# Mutating a minibinder against a mycobacterial DUF4440 protein

The surface in question, on a DUF4440 domain-containing protein from Mycobacterium, runs from a helix across neighbouring strands and takes in the end of the chain. It mixes hydrophobic side chains and exposed backbone with many charged groups, mostly acidic.

Target sequence: MALIIPATKERDDDGWADYVEPIVLTPAQAADLAPGNADPAAAVVGFYAALMRGDDLTGQLLWPDDNIIIDKLETLRGWTFHRLEVLAVRLRGQSKATIRVAVEIEVDGKRDGGTDEVKLQRDGDGGPWRIERPPT

The binder has 66 residues and begins without a reliably predicted position on the target.

Starting sequence: PEEAVLAALAQDPPFRRRFRAYMRYLEPAVRRARENGEEPDSDERRAYKLMYRIYLLYKFRGRPQQ

Folding the sequences together gives this model.
Amino acid sequence: MALIIPATKERDDDGWADYVEPIVLTPAQAADLAPGNADPAAAVVGFYAALMRGDDLTGQLLWPDDNIIIDKLETLRGWTFHRLEVLAVRLRGQSKATIRVAVEIEVDGKRDGGTDEVKLQRDGDGGPWRIERPPT
Amino acid sequence: PEEAVLAALAQDPPFRRRFRAYMRYLEPAVRRARENGEEPDSDERRAYKLMYRIYLLYKFRGRPQQ
């Protein structure tokens, strides 16, 4: 199953470009999805899809062996992610991006939701986009 | 006790700043625990994981963007 990345609207004064429609991910969609890392939004969808499936996350992260990042992932593994919406992208040069998301979660039987900004980098020249760190 | 800390994070910006600063203060010890062949369960690592969970709950718990 391939992910389709919609077009963006014009960039605002701060460099943010909203997608013309949100990219939506639910656990049912995550079961069949292989989004790749060629686009920063696809990399973010891939990270959350792997979280929803309980799969290995090392391919999605810039520093998968960092002890801080490993401890953050252990915390996230205990959470339920019900829905991701990818809302906007901000590119900085050819190697840095930030993706704005909205996330619905459940922890200890309580549903919550909020927004986050996911920073990504690639090794230039078309390398795969990887996430700098888990939320916050 | 988690609820009390979440309430303080929501209501008290100076406390929130100190909470974040203490997490950053703990990071070197968390990183060293695995690199030195030490047991993974240092007091600093346990504190960091607890603080991260609490801070993330604060960030994601039902707050509208304003």

All structures and effects here come from computation, and none from experiment. Each variant is made from, and compared with, the baseline, meaning the best design so far. Mutations are always in the binder; every residue I mention numbered 66 or higher belongs to the target.

## 1. Arg34Thr, Tyr48Phe and Phe60Tyr

This triple change is predicted to help binding greatly, and it becomes the baseline. The binder now has a defined pose. Its Tyr60 lies against target Trp79, Val103, Ile105, Gly113 and Gly114 and hydrogen-bonds to Asp116, a setting suited to a ring with a polar tip. Phe48 rests on target Ile68, Asp71 and Lys72, while Thr34 only grazes Asn67. The three mutations arrive together, so none can take sole credit.

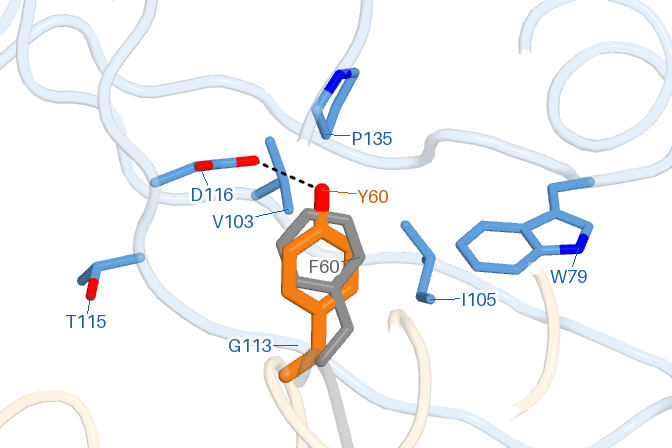
Phe60Tyr, with the old side chain gray, the new one orange, and target residues including Trp79, Ile105 and Asp116 blue. The close-ups each come from a single predicted structure, whose polar contacts are dashed; only those that persist from model to model count as bonds in the text.

## 2. Val30Ile and Tyr60Phe

The way I see it, Val30Ile with Tyr60Phe is a predicted loss for binding. Phe60 keeps target Trp79, Ile105 and Gly114 but, lacking the hydroxyl, gives up the Asp116 hydrogen bond along with some packing. Ile30 still meets Asn67 and Ile68, without valine's backbone hydrogen bond to Asn67. Either loss could matter.

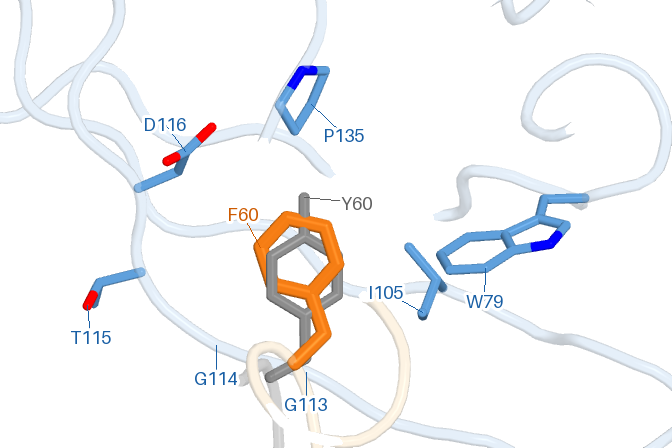
Tyr60Phe beside target Trp79, Ile105 and Asp116.

## 3. Gln11Ala, Arg31Tyr and Arg46Lys

In silico, these mutations should sharply lower affinity for the target. No dependable pose remains. Of the three original residues, only Arg31, on the second helix, has steady contacts: a salt bridge to target Asp66 and packing against Ile68. Tyrosine cannot replace that charge, though the other mutations may contribute indirectly.

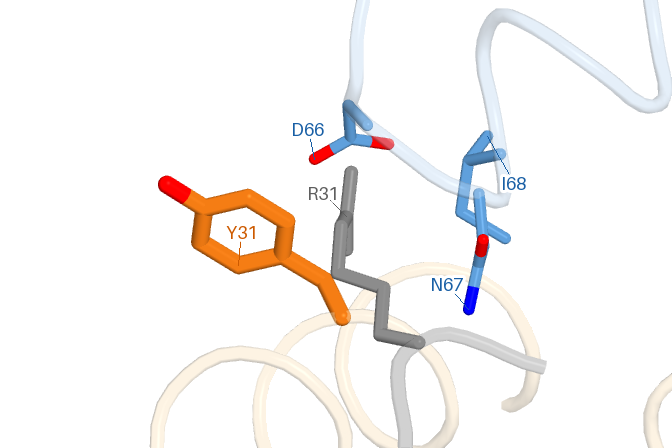
Arg31Tyr near target Asp66, Asn67 and Ile68.

## 4. Ala33Tyr and Tyr60His

Ala33Tyr with Tyr60His seems to hurt modelled binding badly, leaving the binder's placement uncertain. Histidine is smaller and more polar than tyrosine, and may be unable both to cover the patch around target Trp79 and to reach Asp116. Ala33 only brushes Asn67 in the baseline, and a large ring there might crowd it.

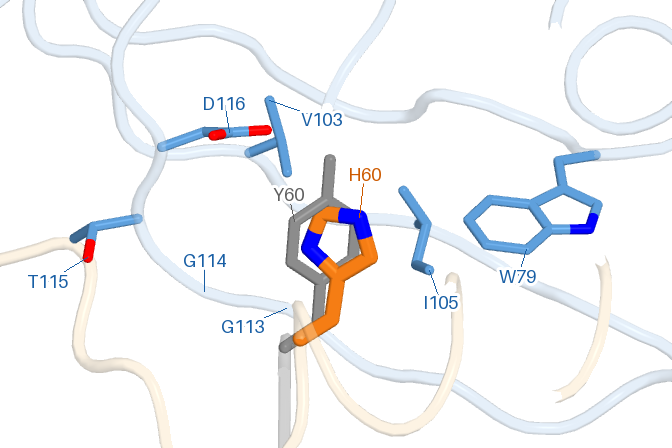
Tyr60His, laid onto the baseline pose, with target Trp79, Val103 and Asp116.

## 5. Val30Thr and Tyr52Leu

The Val30Thr and Tyr52Leu change is predicted to weaken binding severely, and no clear pose emerges. In the baseline, Tyr52 on the third helix lies across target Lys72, Thr75 and Leu76 and hydrogen-bonds to the backbone of Pro135. Leucine has neither the ring nor the hydroxyl. Thr30 also puts a polar group where valine meets Ile68.

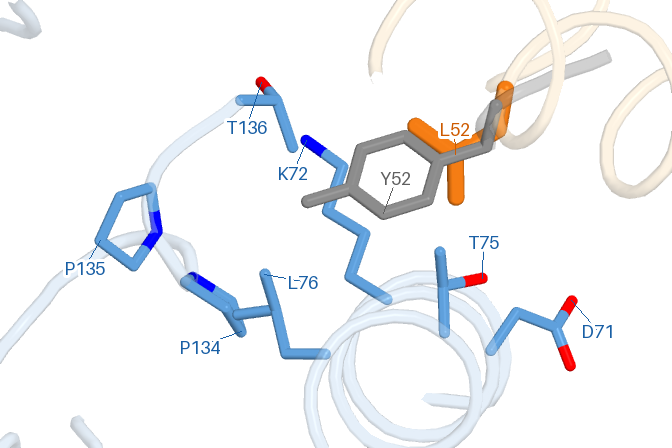
Tyr52Leu among target Lys72, Thr75, Leu76 and Pro135.

## 6. Phe48His, Leu57Phe and Lys59Asp

I read these three as a large loss for computed binding. The binder no longer settles convincingly, so I can only reason from the baseline. His48 makes the contact with target Ile68 more polar, Phe57 adds bulk against Trp79, and Asp59 brings negative charge to a position at the fringe of Thr136.

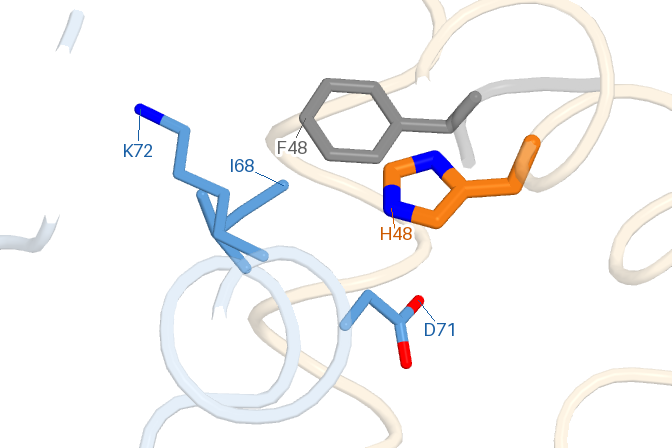
Phe48His, superimposed on the baseline pose, with target Ile68, Asp71 and Lys72.

## 7. Val30Trp and Arg31Ile

By calculation, Val30Trp with Arg31Ile should lower affinity a great deal. The pose is again unresolved. Tryptophan may be too large for valine's place against target Asn67 and Ile68, and isoleucine cannot keep the salt bridge from Arg31 to Asp66.

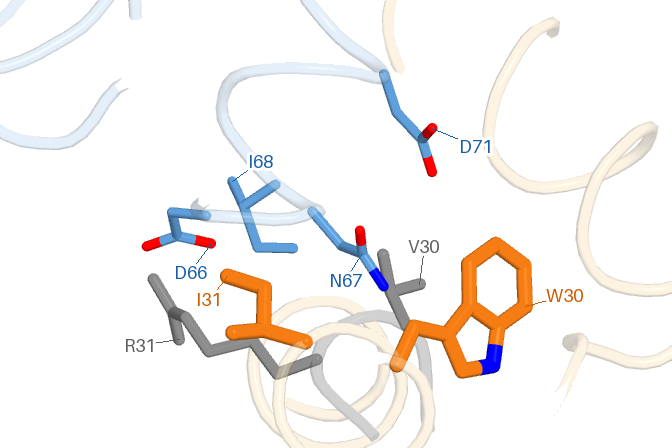
Val30Trp and Arg31Ile, laid onto the baseline pose, near target Asp66, Asn67 and Ile68.

## 8. Glu3Arg, Tyr52Trp and Arg61Leu

This trio appears very damaging to predicted binding, with no trustworthy pose. It removes the binder's half of two salt bridges, Glu3 to target Lys110 and Arg61 to target Asp112. It also takes away the Tyr52 hydroxyl near Pro135. These costs cannot be separated here.

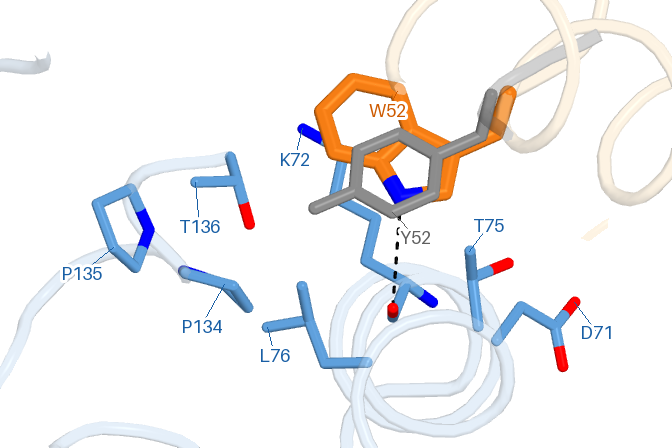
Tyr52Trp with target Lys72, Thr75 and Pro135.

## 9. Arg53Asp, Leu56Lys and Arg61Phe

The combined change is expected to hurt binding heavily, and the binder loses its defined position. Asp53 puts an acid where arginine pairs with target Asp108, and Phe61 cannot pair with Asp112. Lys56 brings a charge to leucine's hydrophobic seat on Trp79 and Pro135. Each looks like a chemical mismatch.

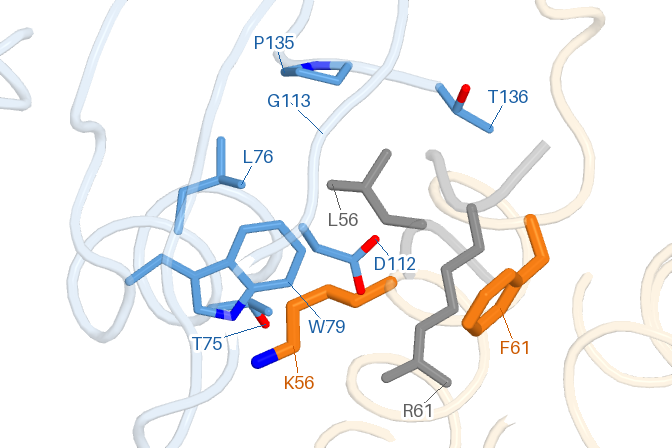
Leu56Lys and Arg61Phe, overlaid on the baseline pose, with target Trp79, Asp112 and Pro135.

## 10. Pro28Ala and Val30Ile

To my eye, Pro28Ala with Val30Ile is a large predicted gain, and both mutations join the baseline. The contacts explain little. Position 28 has no steady target contact before or after, Ile30 keeps Ile68 but loses Asn67, and binder Lys59 now rests on Thr136. Replacing proline may regularize the second helix, although that is not isolated. Since Val30Ile also appears in variant 2, Tyr60Phe becomes the likelier culprit there.

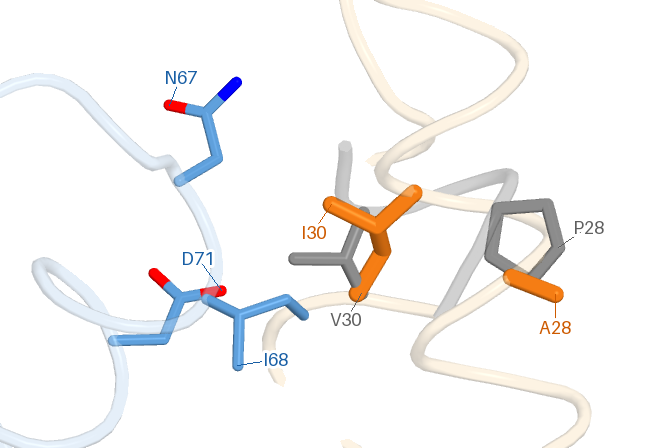
Val30Ile and Pro28Ala with target Asn67, Ile68 and Asp71.

## 11. Glu3Lys, Lys49Arg and Arg61Ala

In silico, this set should lower affinity. Arg49 forms salt bridges to both target Asp71 and Glu74, where lysine pairs only with Glu74. However, Lys3 loses the bridge to Lys110, and Ala61 loses the one to Asp112, which it scarcely reaches. I infer that the new pair does not make up for those and for packing lost elsewhere.

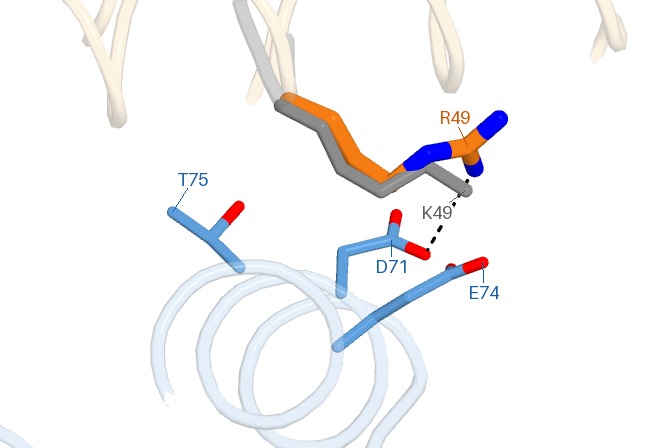
Lys49Arg beside target Asp71, Glu74 and Thr75.

## 12. Arg45His and Tyr52Gly

Arg45His with Tyr52Gly seems to cost a great deal of modelled affinity, and no reliable pose survives. Baseline Arg45 hydrogen-bonds to target Asn67 and pairs with Asp71, a difficult job for a shorter, mostly neutral histidine. Glycine removes all of Tyr52's side-chain contacts and may also loosen the third helix.

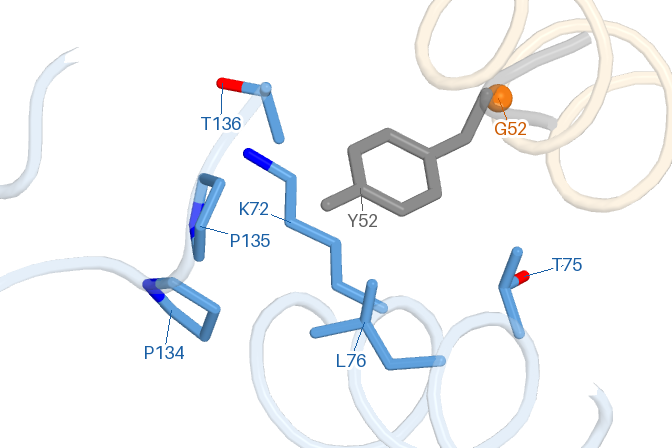
Tyr52Gly with target Lys72, Thr75, Pro135 and Thr136.

## 13. Ile30Tyr and Gln65His

The Ile30Tyr and Gln65His change is predicted to help binding, and both are carried forward. Tyr30 keeps target Ile68, adds Asn67 and hydrogen-bonds to Asp71. In the binder's tail, His65 keeps Ala102, trades Glu104 and Gly114 for Leu87 and Thr115, and hydrogen-bonds to Glu85. Each ring thus combines packing with a bond to an acid, and either could drive the gain. Binder Arg31 loses its bridge to Asp66, suggesting that this pair is dispensable.

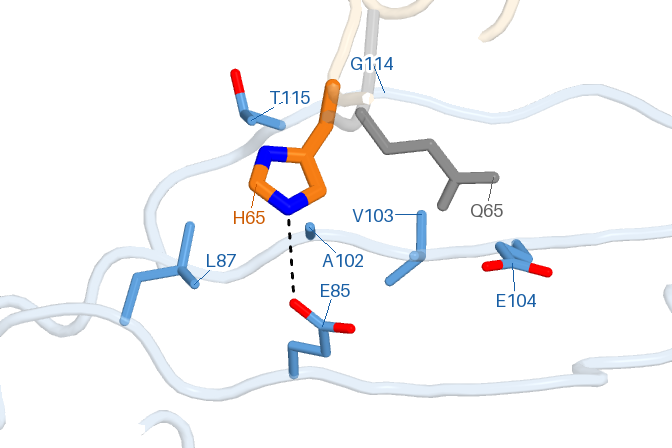
Gln65His among target Glu85, Leu87, Ala102 and Thr115.

## 14. Tyr52Trp and Leu56Met

As I see it, Tyr52Trp with Leu56Met is a heavy loss for computed binding. Trp52 still lies on the target helix but loses Thr136 and the hydrogen bond to the Pro135 backbone. Met56 retains Trp79 and Pro135 and adds Thr136, so my suspicion falls mainly on position 52.

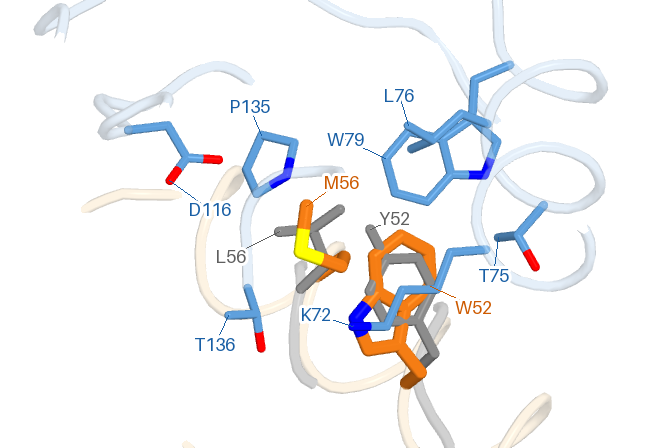
Tyr52Trp and Leu56Met with target Lys72, Trp79 and Pro135.

## 15. Tyr52Trp and Ile54Thr

In the model, Tyr52Trp with Ile54Thr should reduce affinity steeply. Trp52 keeps target Lys72, Thr75 and Thr136 and adds Leu76, yet again lacks the Pro135 bond. Position 54 makes no lasting target contact with either side chain, although threonine could weaken the helix.

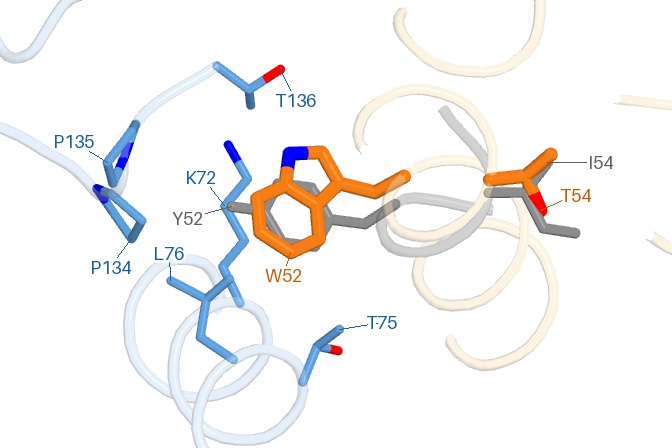
Tyr52Trp and Ile54Thr with target Thr75, Leu76 and Pro135.

## 16. Tyr52Trp and Tyr55Trp

The two tryptophans seem to hurt predicted binding severely. Trp52 fails to bond to target Pro135, and Trp55 gives up tyrosine's contact with Thr136. Neither position now holds the end of the target chain, and binder Arg63 also loses a backbone hydrogen bond to Thr115.

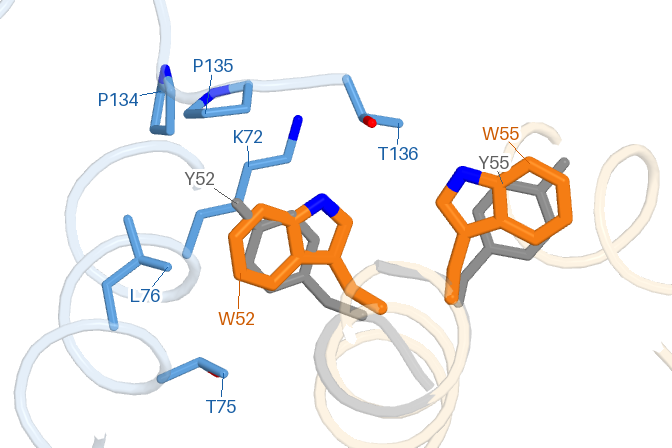
Tyr52Trp and Tyr55Trp near target Lys72, Pro135 and Thr136.

## 17. Glu39Asp and Arg45His

The Glu39Asp and Arg45His change is computed to impair binding greatly. His45 makes a hydrogen bond to target Asp71 in place of arginine's salt bridge, while Asp39, in a loop, loses only a glancing contact with Asn67. The missing charge is a plausible cause, but contacts shift elsewhere too, including loss of the bridge from Glu3 to Lys110.

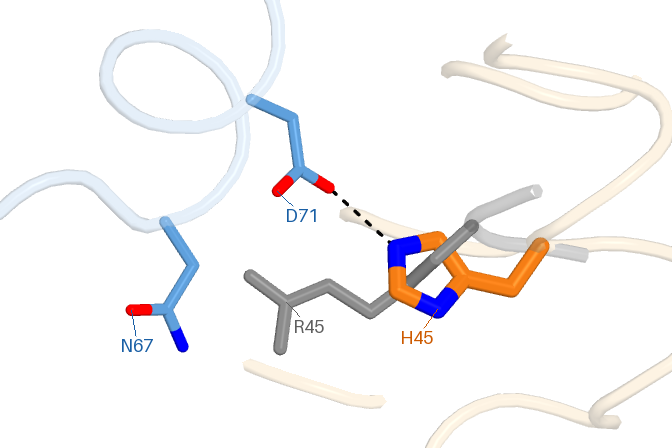
Arg45His beside target Asn67 and Asp71.

## 18. Leu9Ile, Asn36Arg and Tyr52Trp

I take this combination as a large predicted loss. Positions 9 and 36 have no steady target contact in either form. Trp52 spreads onto target Leu76 and Pro134 but misses the Pro135 bond, suggesting that extra packing is no substitute. Binder Glu27 gains a bridge to Lys72, while Pro40 and Lys49 lose packing. Those shifts also occur in variant 17, so they are not specific to tryptophan.

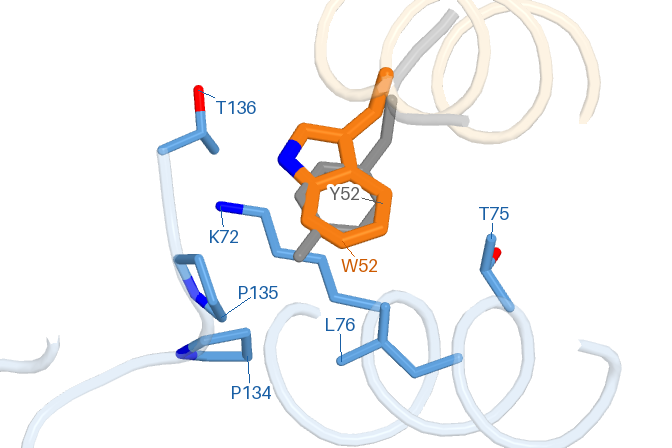
Tyr52Trp among target Leu76, Pro134, Pro135 and Thr136.

## The best design and what the target favors

Variant 13 is the best overall, with a well-defined modelled interface and far better predicted binding than the start. It carries Pro28Ala, Val30Tyr, Arg34Thr, Tyr48Phe, Phe60Tyr and Gln65His.

Final sequence: PEEAVLAALAQDPPFRRRFRAYMRYLEAAYRRATENGEEPDSDERRAFKLMYRIYLLYKYRGRPHQ

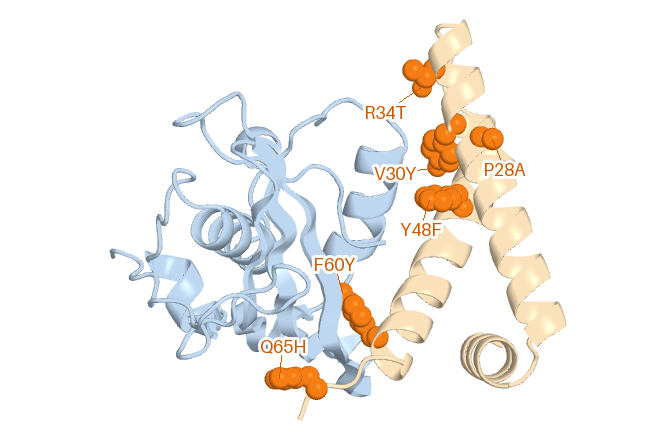
The final complex, with the target pale blue, the binder pale orange, and side chains that differ from the start as orange spheres.

The predictions favor an interface carried by the binder's third helix, with two tyrosines that both pack and hydrogen-bond: Tyr52 to the backbone of target Pro135, and Tyr60 to Asp116. Around them they favor hydrophobic side chains, with Phe48 on target Ile68 and Leu56 and Leu57 on Trp79. On the flanks, the best design has polar rings, Tyr30 reaching target Asp71 and His65 reaching Glu85, and alanine in place of proline at 28.

They also favor complementary charge. Binder Arg45, Lys49, Arg53 and Arg61 meet target Asp71, Glu74, Asp108 and Asp112 respectively, and binder Glu3 meets Lys110. On this evidence I would avoid removing or reversing those charges, making the hydrophobic contacts polar, or replacing Tyr52 or Tyr60, even with another aromatic. Every variant changes several residues, so each preference is an inference, best supported where the same result recurs with different accompanying mutations, as it does at position 52.